Target, gliding motility-associated lipoprotein GldH from Lishizhenia: MVNKFVMILSLGLLLASCGERPMFDNSYTFNNNAWNQNEKAVFHVEVEDTLTPYYFDVQLRTTTDYGFSNLWVMVNITAPDSTTSKQAVKVNIADDKGKWIGTKSGSLVSSAMRFSAQQFPLKGSYTFEIEQATNQEEIQEIVDVGIRIIAKEK

Starting binder: DDEDEYEQLVNILKKMGLSNKQAKEVEEKYKKAMKKVKKAGYSEDDVSIIITVTSNGNVKLIFPSPDDQ

The two are predicted to dock like this:
């Protein structure tokens, strides 16, 4: 008797939790919080669903010692058919008064840039390569960069 | 300031494979877009941009909507 009610309640909780899962969520961590111009963060994404629109987020974590209000990155995308595209992305980190735009947690600031939701054109393996796109050989105070891909509901 | 950002943008566009002429054309579109953003009452630091260059040479300039946040 009790086991049946407990199982139903437990299953309901699990179903509620499963509704928010991203299709892809991964990050690349830099040694000593330093991002060299020759260092690429590489992500391999397997796509099966070409009908659902997905949000694509470029995520960045910096320290509170990061000295700029934004960071330009280049995202190089290789599709399963070997076609390529390059995207220059400006991630805003602080406003013109120095107030953090993202979320501060202790000594870390989380910032993101969200692309408008779109369908993937092809099934298969996509490669995403992210480089810092500044004029500096090495940028300090960058903890990690990541990609999150999540379905747009509707 | 503004000139430093535009010089950085041109350098990025050349790294993406654009010719000098193409990079200057995109820079001018960016300048015009940023003037519209300022007239609308937004700070330049609150606005982000995506510049897409495809393998066939198409270039698109996209300002993500706040509604997509």
């Amino acid at each position: 008797m009790v086991n049946k009610f407990v199982m139903i309640l437990s299953l309901g909780l699990l179903l509620a939790s499963c509704g928010e899962r991203p299709m892809f969520d991964n990050s690349y961590t830099f040694n000593n919080n330093a991002w060299n111009q020759n260092e690429k963060a590489v992500f391999h994404v397997e796509v099966e669903d070409t009908l659902t629109p997905y949000y694509f987020d470029v995520q960045l974590r910096t320290t509170t010692d990061y000295g700029f209000s934004n960071l330009w990155v280049m995202v190089n995308i290789t599709a399963p058919d070997s076609t390529t595209s390059k995207q220059a992305v400006k991630v805003n980190i602080a406003d013109d008064k120095g107030k953090w735009i993202g979320t501060k947690s202790g000594s870390l600031v989380s910032s993101a840039m969200r692309f408008s939701a779109q369908q993937f054109p092809l099934k298969g393996s996509y490669t995403f390569e992210i480089e810092q796109a500044t004029n500096q050989e090495e940028i300090q105070e960058i903890v990690d960069v990541g990609i999150r891909i999540i379905a747009k509901e509707k | 300031d503004d000139e430093d950002e535009y010089e950085q943008l041109v350098n990025i566009l050349k790294k993406m494979g654009l010719s000098n002429k193409q990079a200057k054309e995109v820079e001018e579109k960016y300048k015009k877009a940023m003037k519209k953003v300022k007239k609308a009452g937004y700070s330049e630091d609150d606005v982000s941009i995506i510049i897409t260059v495809t393998s066939n040479g198409n270039v698109k300039l996209i300002f993500p909507s706040p509604d997509d946040q």

Every structure here, and every gain, loss or lack of change in binding, is computed rather than measured.

Could the binder substitutions Ser48Phe, Ile51Gln and Thr52Tyr together weaken the interaction with the target?

Result: Yes, they are predicted to weaken it, so the starting binder remains the parent, the best design so far. In the parent, loop residue Ser48 touches target Met113, while on the first strand Ile51 pairs its backbone with target Ala88 and Thr52 rests against target Gln87. The new design cannot be placed reliably, and no single substitution can be blamed.

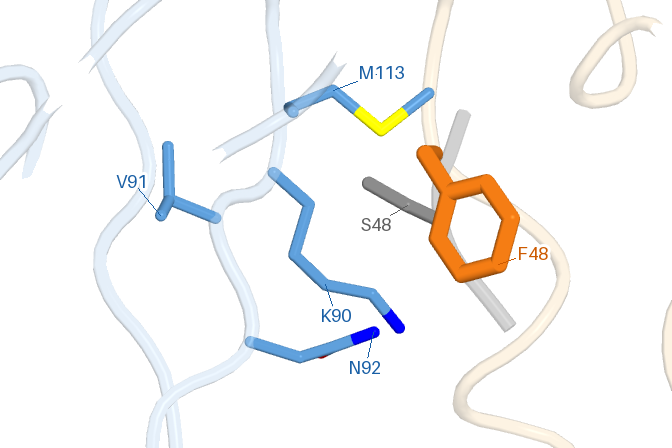
Ser48Phe near target Lys90, Asn92 and Met113, with the old side chain gray, the new one orange and target residues blue. Only one of the repeated predictions is pictured each time, with dashes for its possible hydrogen bonds; some don't hold up in repeat predictions, and the text doesn't count them.

Would Pro64Val make a better binder than the parent?

Result: No, an equivalent binder is predicted, and Pro64 stays. Either residue meets target Met113 from this loop, which suggests that both supply enough nonpolar surface. A hydrogen bond from binder Asp68 to target Ser116 disappears at no evident cost.

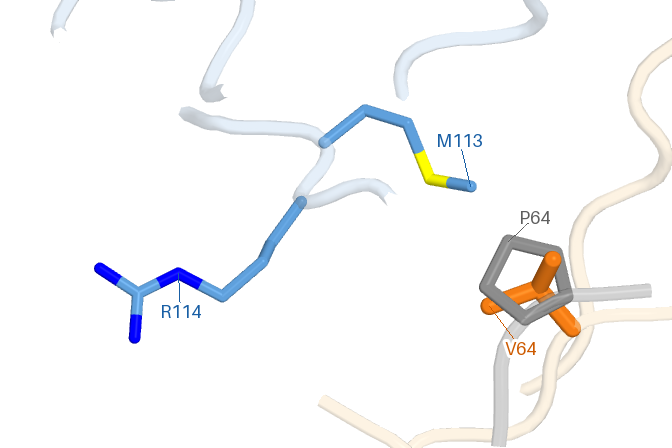
Pro64Val beside target Met113 and Arg114.

Does Ile49Phe damage binding to the target?

Result: It doesn't; modelled binding is stable, and the parent is kept. Both hydrophobic side chains reach target Trp72 from the first strand. Binder Leu9 loses touch with that ring, but new contacts, including a hydrogen bond to it from binder Gln8, may compensate.

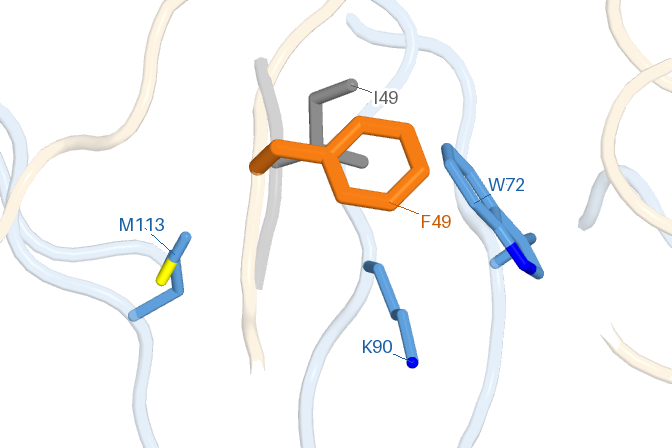
Ile49Phe with target Trp72, Lys90 and Met113.

In which direction does Val53Leu push binding?

Result: Upward, by prediction, and this design becomes the parent. The strand position keeps its backbone hydrogen bond to target Lys86, while binder Ile51 gains contact with target Trp72 and binder Gln69 with target Arg114. The longer side chain may therefore help indirectly, by adjusting how the binder sits.

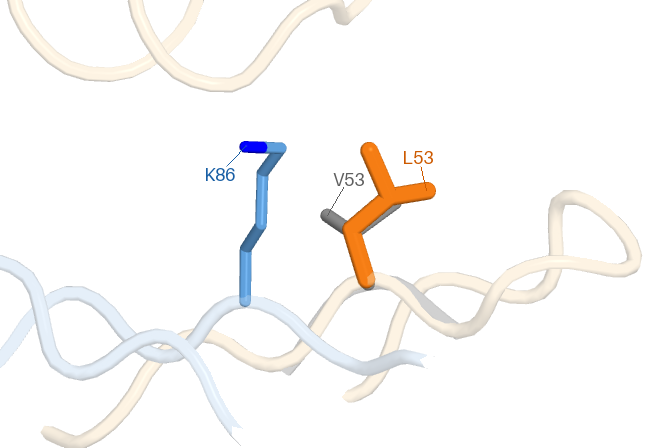
Val53Leu next to target Lys86.

Could Ser48Trp weaken the interaction?

Result: Yes, a weaker interaction is expected, and Ser48 stays. In this parent, the serine touches target Met113 and hydrogen-bonds to the backbone of target Lys90. Tryptophan lies against target Asn92 and Met113 but gives up that bond, a loss its extra surface apparently cannot repay.

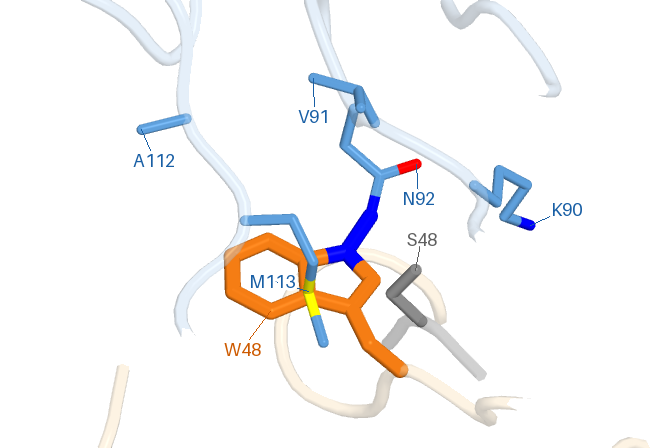
Ser48Trp among target Lys90, Asn92, Ala112 and Met113.

Would choosing Ser48Asp give a better binder?

Result: No, a worse binder is predicted, and the parent stands. No dependable binding arrangement emerges. Aspartate adds charge and lacks serine's hydrogen-bond donor, so this result and the tryptophan one suggest that a small, neutral hydroxyl suits the spot beside the target's Lys90 backbone.

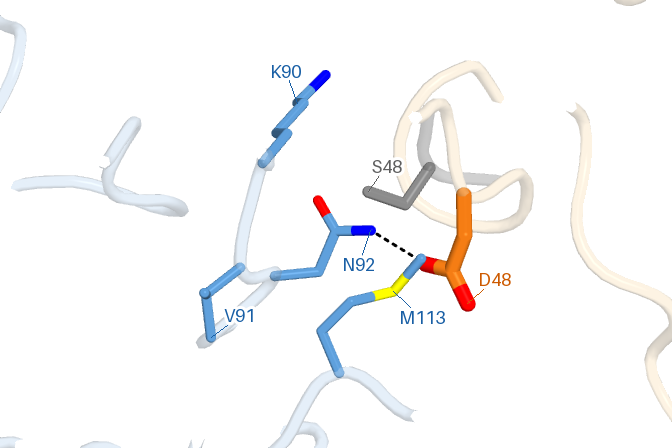
Ser48Asp near target Lys90, Asn92 and Met113.

Do Met16Tyr, Asp45Asn and Leu53Glu together damage binding?

Result: They do; predicted binding suffers greatly, and none is kept. In the parent, Met16 on the first helix nestles against target Met74, Lys86 and Ala88, loop residue Asp45 engages target Asn92, Asp95 and Asp96, and Leu53 pairs with target Lys86. Making two hydrophobic positions more polar may be costly, but the new complex is too uncertain to show what breaks.

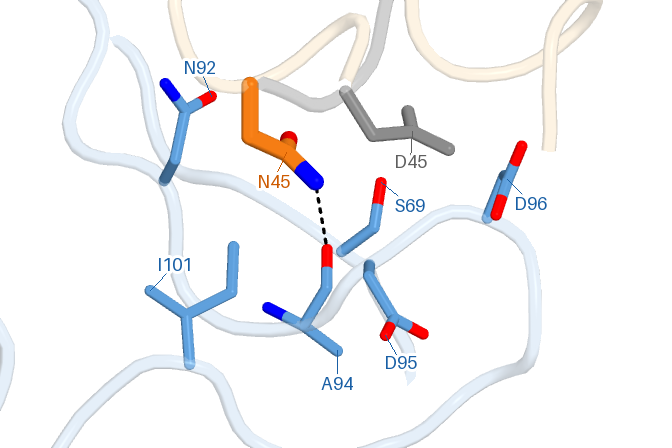
Asp45Asn with target Ser69, Asn92, Asp95 and Asp96.

Which way does Ile49Trp move binding?

Result: Downward in the prediction, so Ile49 stays. Isoleucine touches target Trp72 and Lys90 and pairs with the latter's backbone, whereas the tryptophan design has no trustworthy placement. Since phenylalanine is tolerated in the earlier parent, the larger indole may exceed the available room.

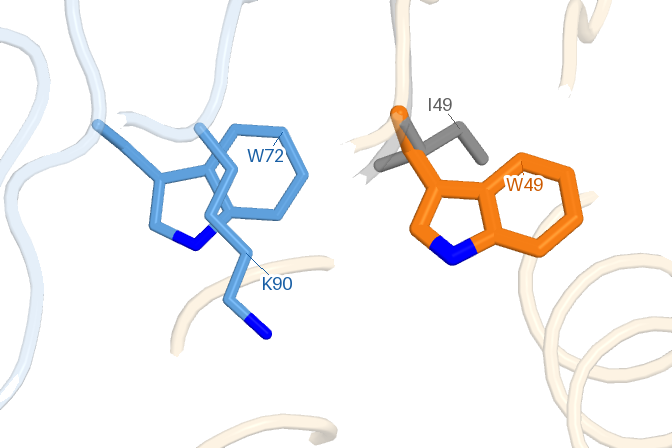
Ile49Trp beside target Trp72 and Lys90.

Could combining Met16Phe, Val47Asp and Ser55Gln weaken the interaction?

Result: Yes, the computed interaction weakens, and the design is dropped. The parent uses Met16 against target Met74, Lys86 and Ala88, and the loop backbones of Val47 and Ser55 to hydrogen-bond with target Asn92 and Thr84, respectively. A rigid ring may fit less well than flexible methionine, but with three substitutions and no reliable complex, the cause remains open.

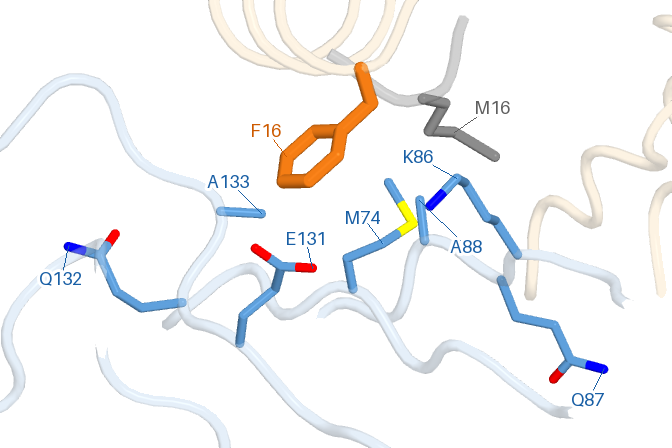
Met16Phe among target Met74, Lys86, Ala88 and Ala133.

Would Asp45Tyr yield a better binder than the parent?

Result: No, the two are predicted to be about equal, and Asp45 stays. Tyrosine preserves the contact with target Asp95 and the hydrogen bond to the target's Asp96 backbone, while trading a bond to target Asn92 for contact with target Ile101. Gains and losses elsewhere also appear to balance.

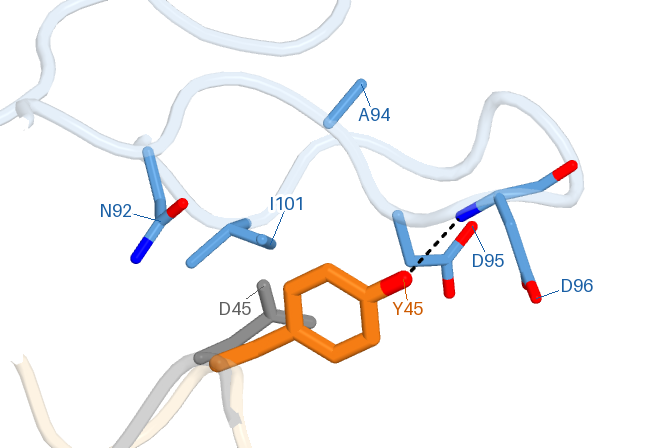
Asp45Tyr near target Asn92, Asp95, Asp96 and Ile101, with the old binder overlaid on the new pose.

Does Ile50Val harm binding to the target?

Result: It does; modelled binding suffers, and Ile50 is retained. Valine, one carbon smaller, still reaches target Gln87, Met113 and Phe115 from the strand. However, binder Ile49 loses both target Trp72 and its backbone pairing with target Lys90, and binder Met16 loses target Ala88. Isoleucine's shape may help seat the surrounding interface.

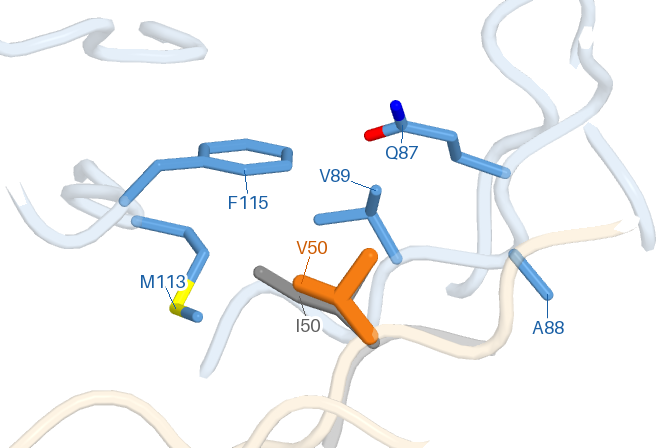
Ile50Val facing target Gln87, Met113 and Phe115.

In which direction do Asp45Glu, Ile50Leu and Ser55Ala push binding?

Result: Downward, as computed, so the parent is unchanged. Binder Glu45 gains contact with target Ile101 but puts its negative charge near target Asp95. Binder Leu50 misses target Met113, Ala55 only grazes target Thr84, and Ile49 again loses its backbone pairing. Any of these could contribute.

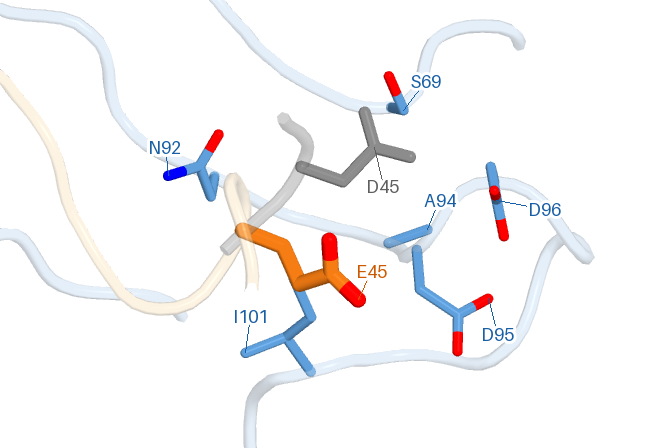
Asp45Glu with target Asn92, Asp95, Asp96 and Ile101.

Could Leu53Glu on its own weaken the interaction?

Result: Yes, it is predicted to, and Leu53 stays. Leucine's backbone hydrogen-bonds to target Lys86, whereas the glutamate design finds no convincing position on the target. A nearby lysine does not guarantee a useful salt bridge, and this strand position seems to prefer a nonpolar side chain.

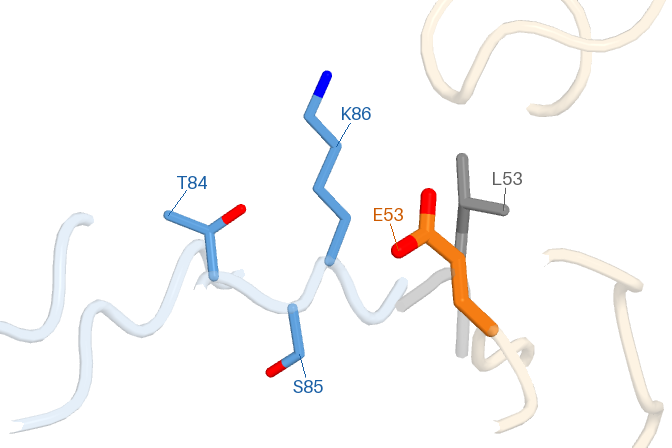
Leu53Glu beside target Thr84, Ser85 and Lys86.

Would Glu5His, Asn11Thr and Ser55Glu together make a better binder?

Result: Yes, a far better binder is predicted, and all three pass into the new parent. Binder Glu55 keeps the backbone pairing with target Thr84, adds hydrogen bonds to that residue's backbone and side chain, and touches target Thr83. On the helix, Thr11 exchanges a hydrogen bond to target Asn135 for packing against target Thr134 and Asn135, His5 gives up the salt bridge to target Lys90, and Gln8 gains contacts with target Asn70 and Trp72. A carboxylate suits threonine's hydrogen-bond donors, but the credit belongs to the group.

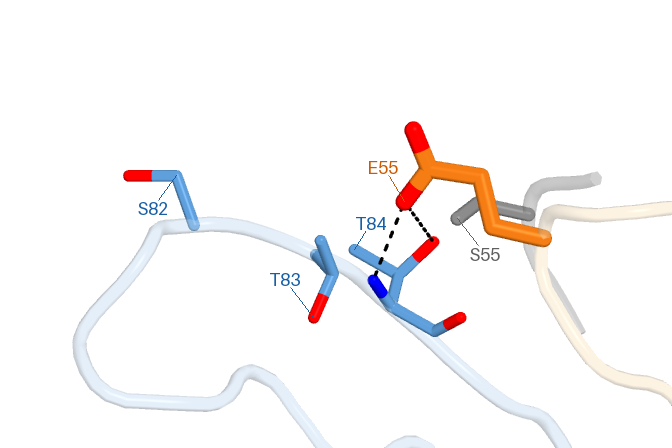
Ser55Glu alongside target Ser82, Thr83 and Thr84.

Does Ile12Val damage binding?

Result: It doesn't; predicted binding improves, and this design becomes the parent. The smaller helix residue lets go of target Ala133 but holds target Trp72, which binder Leu9 now touches too. Trimming the side chain may let the helix settle more comfortably against the ring.

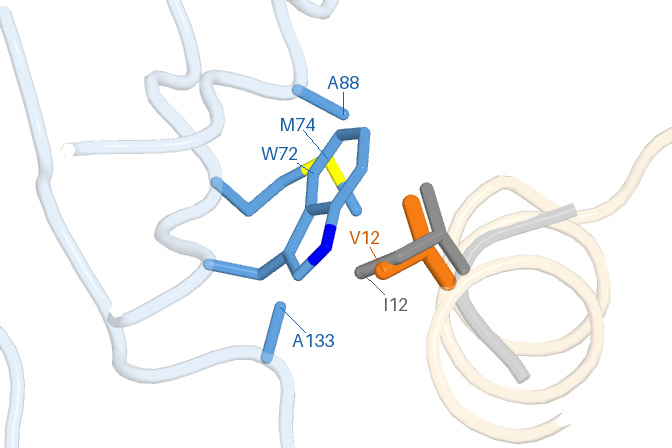
Ile12Val among target Trp72, Met74, Ala88 and Ala133.

Which way does Asp45Tyr push binding in this parent?

Result: Downward, by prediction, so Asp45 stays. The aspartate now hydrogen-bonds to target Ser69, while tyrosine touches target Ser69, Asp95 and Asp96 without making that bond. This may explain why a substitution that is neutral in an earlier parent carries a cost here.

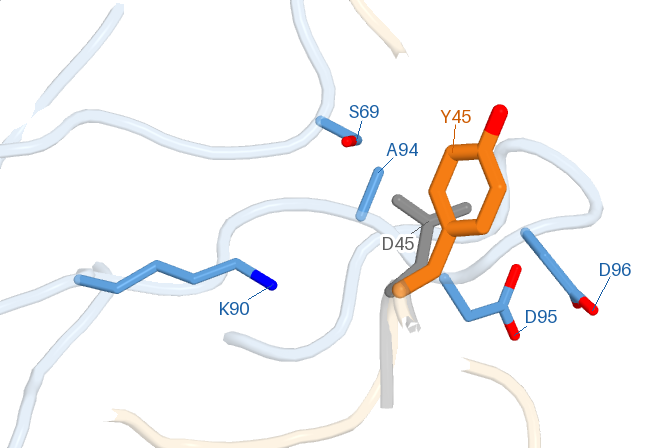
Asp45Tyr near target Ser69, Asp95 and Asp96.

Could Leu9Ser, Glu44Trp and Leu53Lys together weaken the interaction?

Result: Yes, a large weakening is expected, and the parent is kept. On the helix, Ser9 loses leucine's contact with target Trp72. Binder Lys53 retains its backbone bond to target Lys86 but no longer lies against that residue, and loop residue Trp44 preserves a backbone bond to target Lys90. Lost hydrophobic packing is a plausible cause, though none of these substitutions is tested alone.

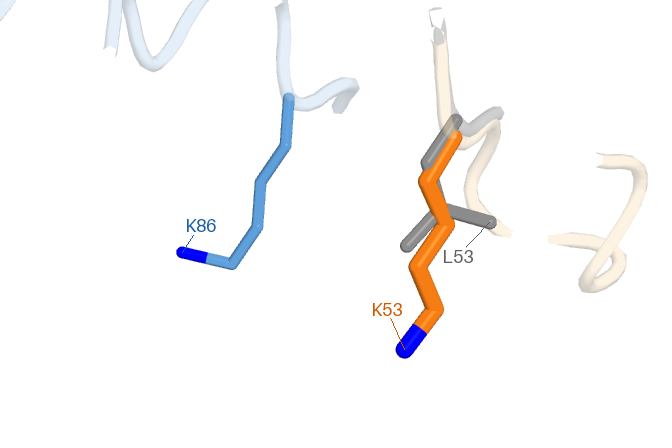
Leu53Lys next to target Lys86.

Would Asn58Lys give a better binder than the parent?

Result: No, an equivalent binder is predicted, and Asn58 stays. Neither side chain makes lasting contact with the target from this position on the second strand, which probably explains why the added charge matters little.

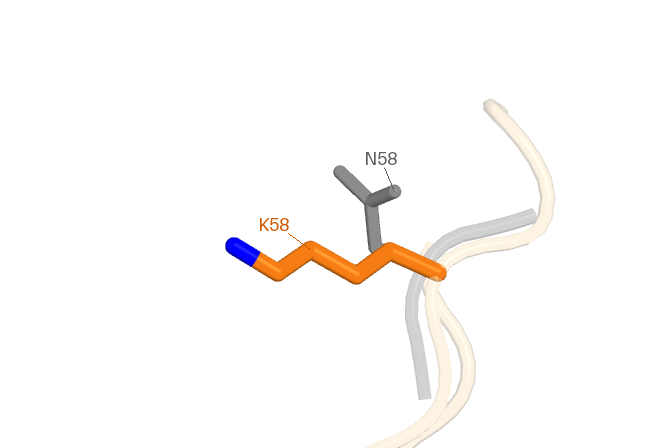
Asn58Lys, with no target residue close enough to be drawn.

The best design overall carries Glu5His, Asn11Thr, Ile12Val, Val53Leu and Ser55Glu. It is predicted to bind far better than the starting binder, and its interface is modelled with confidence.

Final binder: DDEDHYEQLVTVLKKMGLSNKQAKEVEEKYKKAMKKVKKAGYSEDDVSIIITLTENGNVKLIFPSPDDQ

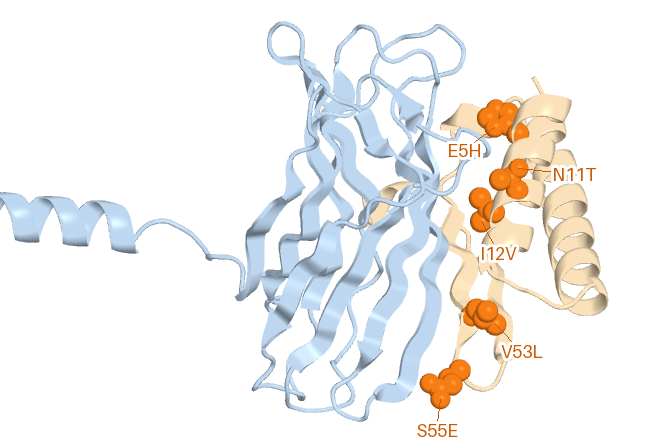
The whole final complex, with the target pale blue, the binder pale orange and side chains that differ from the start as orange spheres.

The predictions favor a binder that lays a strand alongside the target's own, pairing the backbones of binder Ile49, Ile51, Leu53 and the loop residue Glu55 with target Lys90, Ala88, Lys86 and Thr84. The strand's side chains should be mostly hydrophobic and carefully sized: isoleucine or phenylalanine at 49 against target Trp72, isoleucine at 50 against target Met113 and Phe115, and leucine at 53.

They also favor a helix that covers target Trp72 with Gln8, Leu9 and a compact Val12, while its Met16 meets target Met74, Lys86 and Ala88. In the binder's loops, the preferred side chains are polar: a small serine at 48, aspartate at 45 to hydrogen-bond with target Ser69, and glutamate at 55 beside target Thr84, although that glutamate's benefit is seen only together with binder His5 and Thr11.

The predictions argue against tryptophan or aspartate at binder position 48, tryptophan at 49, valine at 50, glutamate at 53, and tyrosine at 45 once the bond to target Ser69 is present. Aromatic residues at 16, serine at 9 and lysine at 53 also deserve caution, though they appear only in combination with other substitutions.